The target is the protein with UniProt accession Q56419, possibly one domain of it, with this sequence: MEGRTLEEVQEEVFKRHGVLVPKKELEDLAKALEEAGLLLTEKVEARLKEEEEKLKRERPMRLAGLSYPEGEREARAFLEAFRASYPGEGEEARVLLMPHLEPSRVPEVYGAALAALEKTPPPERIYLVGVAHRPLKEKAAALPVPFQTPFGPALPDLPALQALDALLPFELFNTPLAFREEHSLELPLFFLKGRFPEARVLPLLVARRSPELGEALKVVLRDFPGLLVLAVDLSHVGPRFGDTPLTRTLAEEARRRDLGFLERLAEGEPEAALAFLGANPTRIDGVEVVASLLPLLRERKGKVLAHRLDLEAPTLSAVGAGTLVL

The starting minibinder is: SMEEKIRELAEKLAKLAQELAELAAQGEDPEELEKELEEFVRVVLELYELTKEMNNPEAEYWLEMTIELVWEFLDAFRKGNVEDAVELLMYIAEAAEMLAEALS

This is the structural model for those sequences.
């Protein structure tokens, strides 16, 4: 394990991936840590404890003024602009797959989701399933509190959440801090709450595939019908994700892979969609969610409404986003 | 084996992430912090090159999370957000521990 120096590893990584961490940055980082000193860790821990206590009561907006407008009037205009960016018609969804990527990067993909919601009868509740971007103690988690939005609070469906918790072999309400900055819930919720202001929400995160979650949700949805939303991104390619710099060929392959995955889901064949990905080293963000929710996706046919592979020029990387109704 | 190499790197990364937070808290010599950061980055880059060598879905999940957290960590420092960077070291340590456990 001690065969290569930092300089040797850095040189090889730069040649293969175009990634560099300059030594000057390490010097600056060391000085910043030293100058911050003893109280920094205690200050961070105290802040996290305080925020965890707040999250037991409500989840505040973190992205207002950054990813979407803070004011309600501006937020409604924002929704309409996104709808307009997708000129097509939607279809009714019992299950909606939509992205959680920054909305301004893929406006027509979010617009397609809004088009689907226009065709969808207002649900009593929304099962919003995102992807955990922080460690969870368990394979999945929920936070049973109001999520603030510019359209007012999205209220939790406590009876449905409690029924779900009772069916799982682990405690569902296990990692409140993982929700603090979780954009995979906040960004889709903005669009969902704007269209369905009366719907209650089950805010769920998946970290690792949990067949137990899918079986439990199948039972809960029978007693507590609602809209199931998979808030997932697709292909992750390029150096930001441990891959070589993006080329036109790699981008075309990623696009084909995303569409092949979505088309198989649209045929009601989620196992085939997963098998299509095979041992591909490129990650699709939605794999853990789809693999957890197989019982809810089988034999549901539908349509791919939109797709974009969003190019990140500074990182020579890309992230795929799609809208699928089932 | 490749999985054993990844497991050993993950264990080392988890310890380095925790040690970096502790050394900063103790006001250690800047030269020692720099050496720890160099080793941290070396280990991250070794793991980064091995991202495609995995055929264990749970380990692949934790490796991807670790890499993403490291990029967030570097970005936080580049923007002067030192508190966020320390918080991210705590998450990196946890993710790296989970990666090592997945390969045990």
């Amino acid at each position: 394990m001690e065969g290569r120096t930092l300089e040797e590893v850095q040189e090889e990584v730069f040649k293969r991936h175009g990634v560099l961490v300059p030594k000057k940055e390490l010097e600056d980082l060391a000085k910043a840590l030293e100058e911050a000193g003893l109280l920094l860790t205690e200050k961070v821990e105290a802040r996290l404890k305080e925020e965890e206590e707040k999250l037991k009561r409500e989840r505040p907006m973190r992205l207002a003024g950054l990813s979407y407008p803070e004011g309600e009037r501006e937020a409604r205009a924002f929704l309409e602009a996104f709808r307009a960016s997708y000129p097509g018609e939607g279809e009714e969804a019992r299950v909606l797959l939509m992205p959680h990527l920054e909305p301004s990067r893929v406006p027509e993909v979010y617009g397609a989701a809004l088009a689907a919601l226009e065709k969808t009868p207002p649900p009593e509740r929304i099962y919003l399933v995102g992807v955990a971007h922080r460690p969870l103690k368990e394979k999945a988690a929920a936070l049973p509190v109001p999520f603030q939005t510019p359209f007012g609070p999205a209220l939790p469906d406590l009876p449905a959440l409690q029924a779900l918790d009772a069916l799982l072999p682990f405690e569902l309400f296990n990692t409140p801090l993982a929700f603090r900055e979780e954009h995979s819930l906040e960004l889709p919720l903005f669009f969902l709450k704007g269209r369905f202001p009366e719907a209650r929400v089950l805010p769920l995160l998946v970290a690792r595939r949990s067949p137990e979650l899918g079986e439990a949700l199948k039972v809960v949805l029978r007693d507590f019908p609602g809209l199931l939303v998979l808030a997932v991104d697709l292909s992750h390619v390029g150096p930001r994700f441990g891959d070589t710099p993006l080329t036109r060929t790699l981008a075309e392959e990623a696009r084909r892979r995303d569409l092949g995955f979505l088309e198989r889901l649209a045929e009601g064949e989620p196992e085939a969609a997963l098998a299509f990905l095979g041992a591909n080293p490129t990650r699709i963000d939605g794999v853990e969610v789809v693999a957890s929710l197989l019982p809810l996706l089988r034999e549901r046919k539908g349509k791919v409404l939109a797709h974009r592979l969003d190019l990140e020029a500074p990182t020579l990387s890309a992230v795929g986003a799609g809208t699928l109704v089932l | 084996s490749m999985e054993e190499k990844i497991r050993e790197l993950a264990e080392k990364l988890a310890k380095l992430a925790q040690e970096l937070a502790e050394l900063a808290a103790q006001g250690e010599d800047p030269e020692e912090l720099e050496k720890e950061l160099e080793e941290f980055v070396r280990v991250v880059l070794e793991l980064y090159e091995l991202t495609k060598e995995m055929n264990n879905p749970e380990a692949e999940y934790w490796l991807e999370m670790t890499i993403e957290l490291v990029w967030e960590f570097l970005d936080a420092f580049r923007k002067g957000n030192v508190e966020d960077a320390v918080e991210l070291l705590m998450y990196i340590a946890e993710a790296a521990e989970m990666l090592a456990e997945a390969l045990s």

All structures and binding outcomes here are computed predictions, with nothing measured in an assay.

The first variant combines the binder replacements A25G, E34K, V41I and M98F, and comes out level with the start in the prediction. On helix 2, K34 turns a like-charge approach to target E27 into a salt bridge, while I41 meets the same target residues as the valine: L6, V21 and L26. G25 gives up alanine's contact with target L38, and F98 only grazes target P135 and L136. Gains and losses may cancel, and the start remains the incumbent.

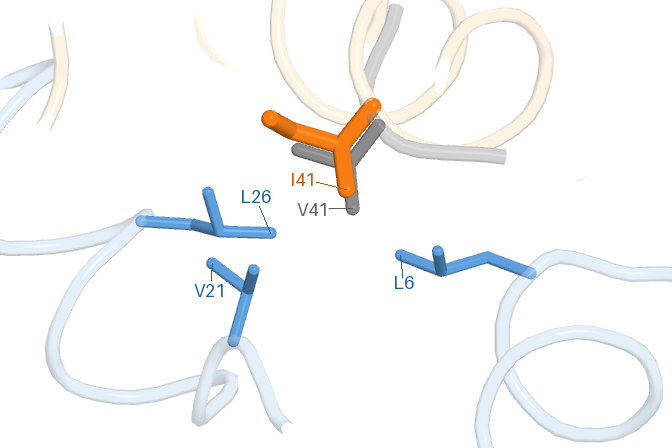
V41I is shown with target L6, V21 and L26, the old side chain in gray, the new one in orange and the target residues in blue. Here and below, any dashes link polar atoms that lie close in one sampled model; the discussion ignores those that don't recur across predictions.

Together, R42K, E64Q and K79E are predicted to be very damaging. In the incumbent, R42 hydrogen-bonds to the backbone of target R4 and rests against T5 and L6, E64 pairs with target R283, and K79 has no stable partner. The variant cannot be placed reliably on the target, so its contacts cannot assign blame to any one replacement. All are dropped.

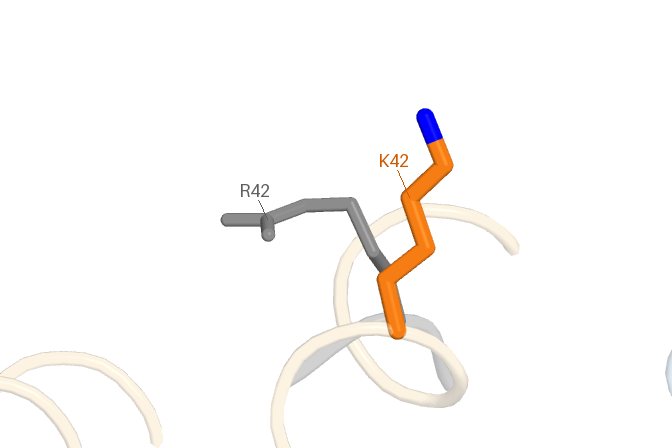
R42K is shown with the old binder laid onto the new pose, and no target residue near enough to draw.

R42L alone is predicted to diminish binding. Leucine lies against target L6 and V9 but loses T5 and the bond to R4. A helical turn away, binder E46 loses both its salt bridge to target R4 and its contact with V9. The long, charged arginine may help organize this patch, and it stays.

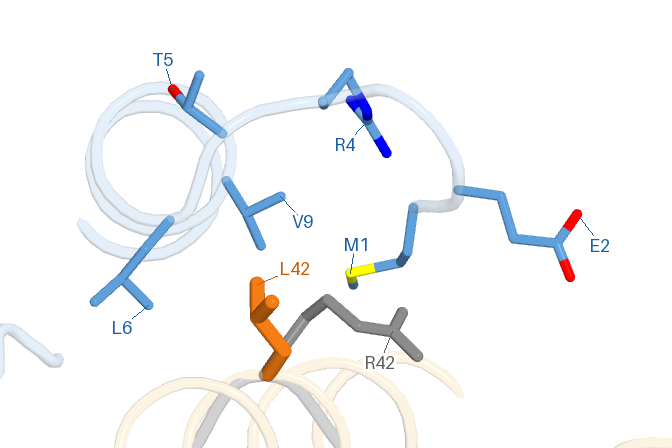
R42L is shown beside target M1, E2, R4, T5, L6 and V9.

With T51D and E64Q, the next variant comes out ahead in the prediction. In the loop after helix 2, D51 gives up threonine's hydrogen bond to the backbone of target G242. On helix 3, Q64 still touches target R283 but trades the salt bridge for a hydrogen bond to the backbone of target F241, which binder E68 now also contacts. An amide can donate a hydrogen bond where a carboxylate cannot, which may suit this target loop, although neither replacement is tested alone. Both enter the incumbent.

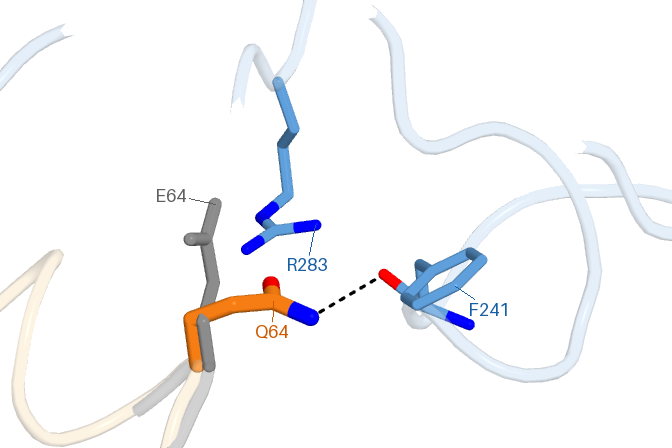
E64Q is shown with target F241 and R283.

The pair I67V and M98R is predicted to be harmless, without a gain. The smaller V67 still reaches target F241. Where methionine had no lasting contact, R98 bonds to the backbone of target L136, but it also approaches the positive target R208, which may offset the benefit. Neither is kept.

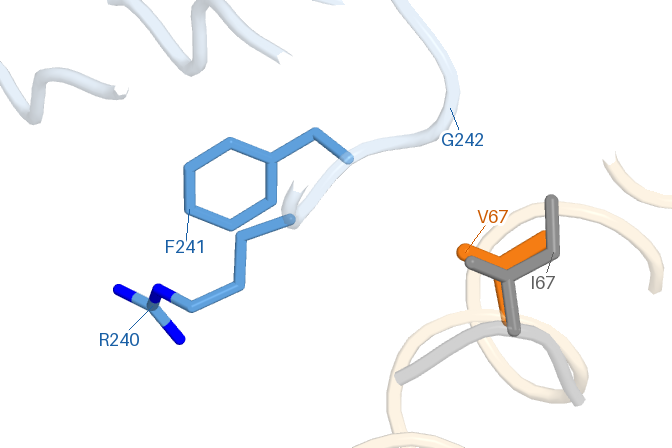
I67V is shown against target R240, F241 and G242.

On its own, V41I leaves predicted binding about where it was. Either side chain sits against target L6, V21 and L26, so this hydrophobic patch seems to accept an extra carbon without rewarding it. Valine stays.

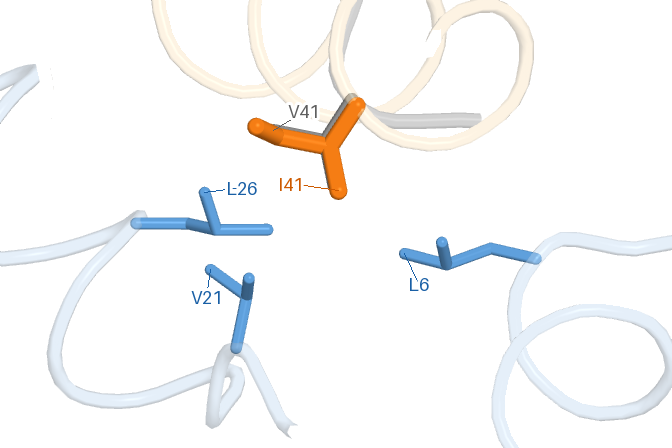
V41I is shown among target L6, V21 and L26.

Combining A25G, E34K and N55D is predicted to be advantageous. Alanine only brushed target L38 and T41, whereas G25 makes a main-chain hydrogen bond with the backbone of target L39, perhaps because losing the methyl allows a closer approach. K34 again replaces a like-charge encounter with a salt bridge to target E27. Position 55 has no persistent contact either way. A25G and E34K brought no net gain earlier, with other companions on another background, so the credit is uncertain. This variant becomes the incumbent.

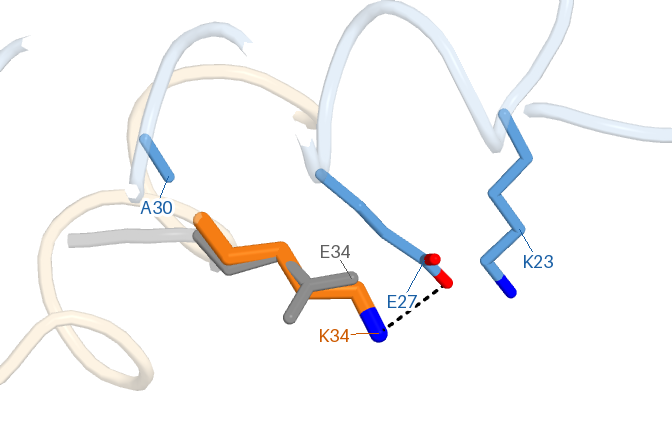
E34K is shown with target K23, E27 and A30.

A variant carrying V41I, E60D and M98R ties with the incumbent in the prediction. I41 keeps the valine's partners, D60 finds a salt bridge to target R283 that glutamate lacked, and R98 again bonds to target L136 near R208. Binder I67, however, loses target F241 and G242, possibly balancing the additions. The incumbent stands.

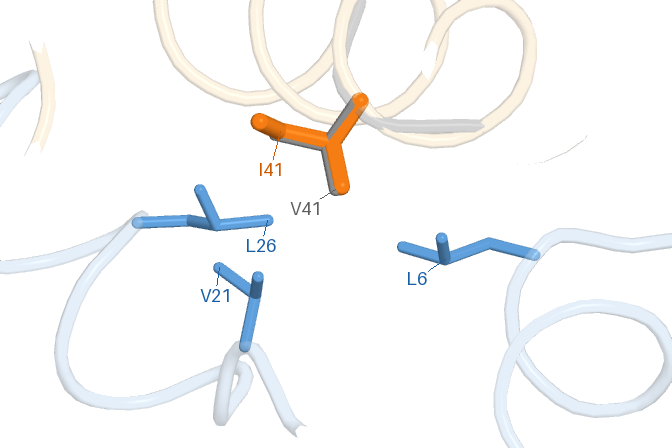
V41I is shown next to target L6, V21 and L26.

The charge reversal D84K is predicted to be tolerated, with no advantage. On helix 4, aspartate paired with target R47; lysine pairs with target E181 instead, close to target R134 and R180. This surface of mixed charge apparently offers a partner for either sign. D84 is retained.

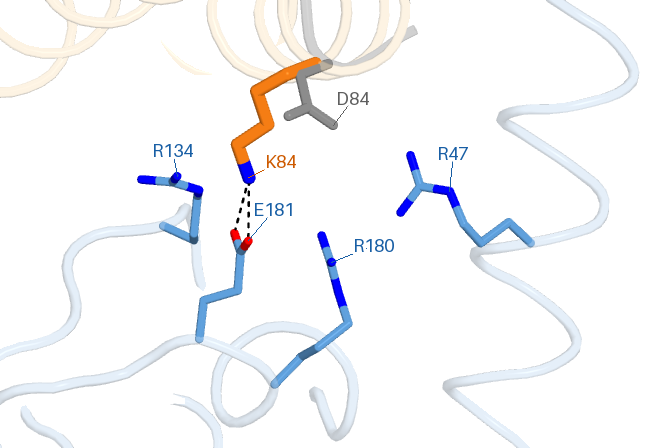
D84K is shown with target R47, R134, R180 and E181.

Next come L33I, E60D and M98R, which make little difference to predicted binding. Binder residue 33 shifts from target A30 and L33 to target E34, D60 just skims target R283, and R98 repeats its backbone bond. The binder's G25 hydrogen bond and K34 salt bridge both disappear, suggesting that they are dispensable or compensated here. Nothing is carried forward.

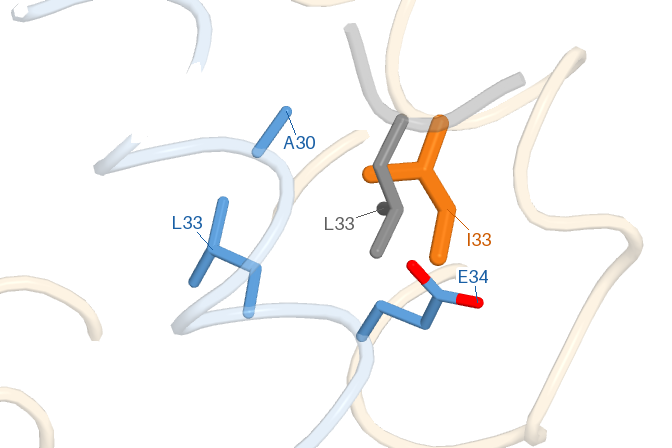
Binder L33I is shown with target A30, L33 and E34.

K52R comes out even in the prediction. Lysine hydrogen-bonds to the backbone of target G242, while arginine bonds to that of F241 and forms a salt bridge with target D243. It also nears target R283, and that repulsion may absorb the gain. The incumbent keeps lysine.

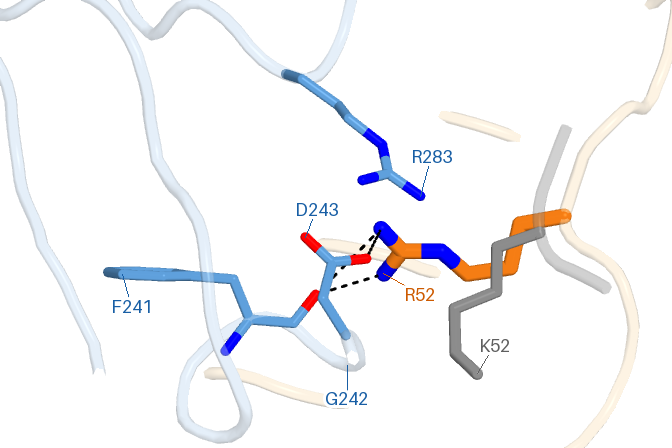
K52R is shown beside target F241, G242, D243 and R283.

Pairing V41I with K52R is predicted to be harmless but no help. The contacts at position 41 are unchanged. R52 now bonds to the backbones of both target F241 and G242, still near R283, while binder I67 loses its hold on those same loop residues. The contacts seem merely redistributed, and the pair is set aside.

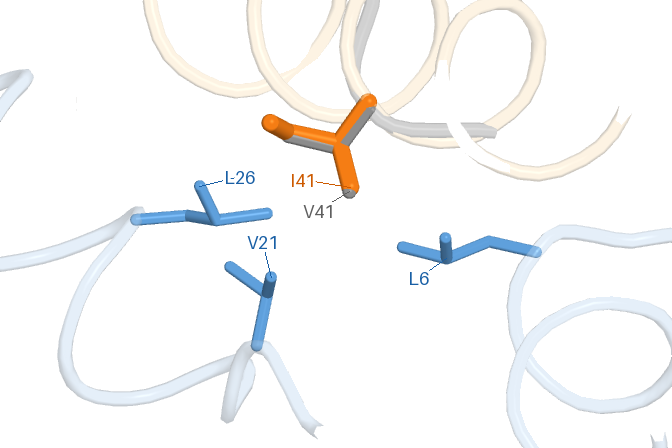
V41I is shown facing target L6, V21 and L26.

E28S, Y61H, L74M and M98R together are predicted to boost binding slightly. H61 keeps tyrosine's contacts with target A207 and R208 and adds a hydrogen bond to the A207 backbone, while R98 reaches the backbone of target L136, again near R208. S28 drops a marginal contact with target E34, and M74 touches target V21 more lightly than leucine did. The new bonds may account for the small gain, but no replacement is isolated, and earlier variants with M98R came out level. All four join the incumbent.

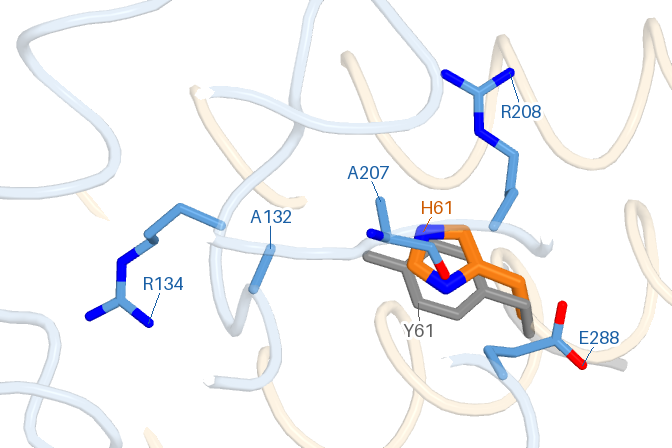
Y61H is shown with target A132, R134, A207, R208 and E288.

The variant with R42Y, H61Y and I67W comes out behind in the prediction. Y42 keeps arginine's contacts with target T5 and L6, adds R4 and V9, and bonds to the backbones of target M1 and R4. Y61 retains histidine's contacts, hydrogen bond included, and W67 covers target F241 and G242 as isoleucine did. Elsewhere, binder G25, V41 and E46 lose contacts with target L39, L6 and V9, respectively. The bulky rings may shift how the binder sits, though their effects cannot be separated. The incumbent is kept.

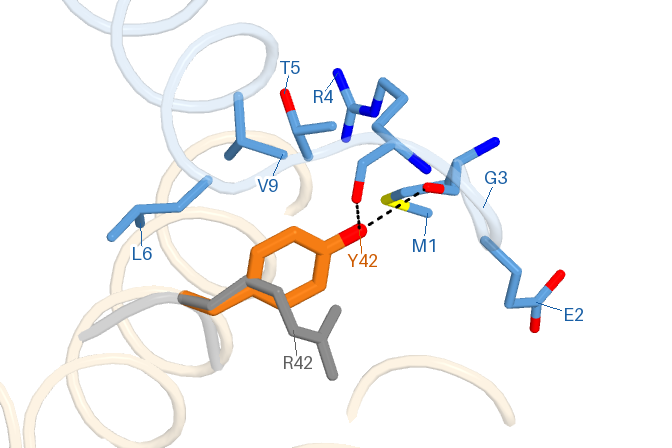
R42Y is shown with target M1, E2, G3, R4, T5, L6 and V9.

The best design overall carries A25G, E28S, E34K, T51D, N55D, Y61H, E64Q, L74M and M98R. It comes out far ahead of the start in the prediction, with a confidently modelled interface.

Its sequence is: SMEEKIRELAEKLAKLAQELAELAGQGSDPEELKKELEEFVRVVLELYELDKEMDNPEAEHWLQMTIELVWEFMDAFRKGNVEDAVELLMYIAEAAERLAEALS

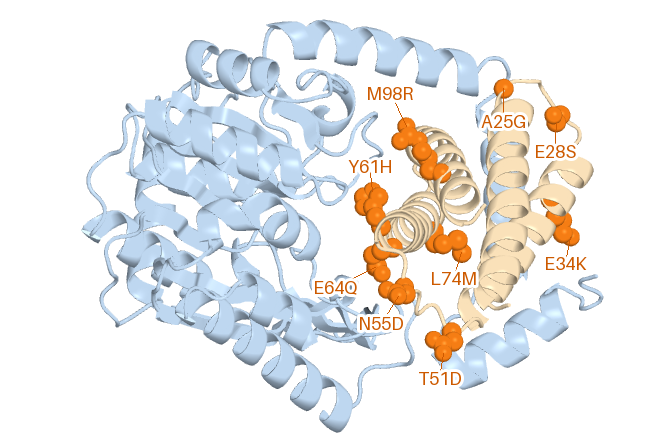
The whole final complex is shown with the target in pale blue, the binder in pale orange and the side chains that differ from the start as orange spheres.

The predictions favor a broad hydrophobic face bordered by complementary charges. Binder L37, V41, L45, F73 and F77 cover target L6, V13, V21, L26 and L29. Binder Y48 and W71 meet target P239, binder W62, M65 and Y91 gather around target P135, and binder V86 and M90 lie on target V44. Binder glutamates 49, 58, 72, 83 and 87 pair with target arginines. Of these positions only 41 was varied, accepting valine or isoleucine, so the importance of the rest is inferred from contacts.

Around that face, the favored combinations have glycine at 25 beside the backbone of target L39, lysine at 34 opposite target E27, neutral glutamine at 64, and hydrogen-bond donors at 61 and 98 reaching the target backbone. Each arrived with other replacements, and the Q64 bond does not persist in the final complex. The predictions argue against replacing binder R42: leucine alone falls behind, as do the combinations containing lysine or tyrosine. They also give little reward for a new positive charge beside the target's arginines, or for added contacts that come at the expense of existing ones.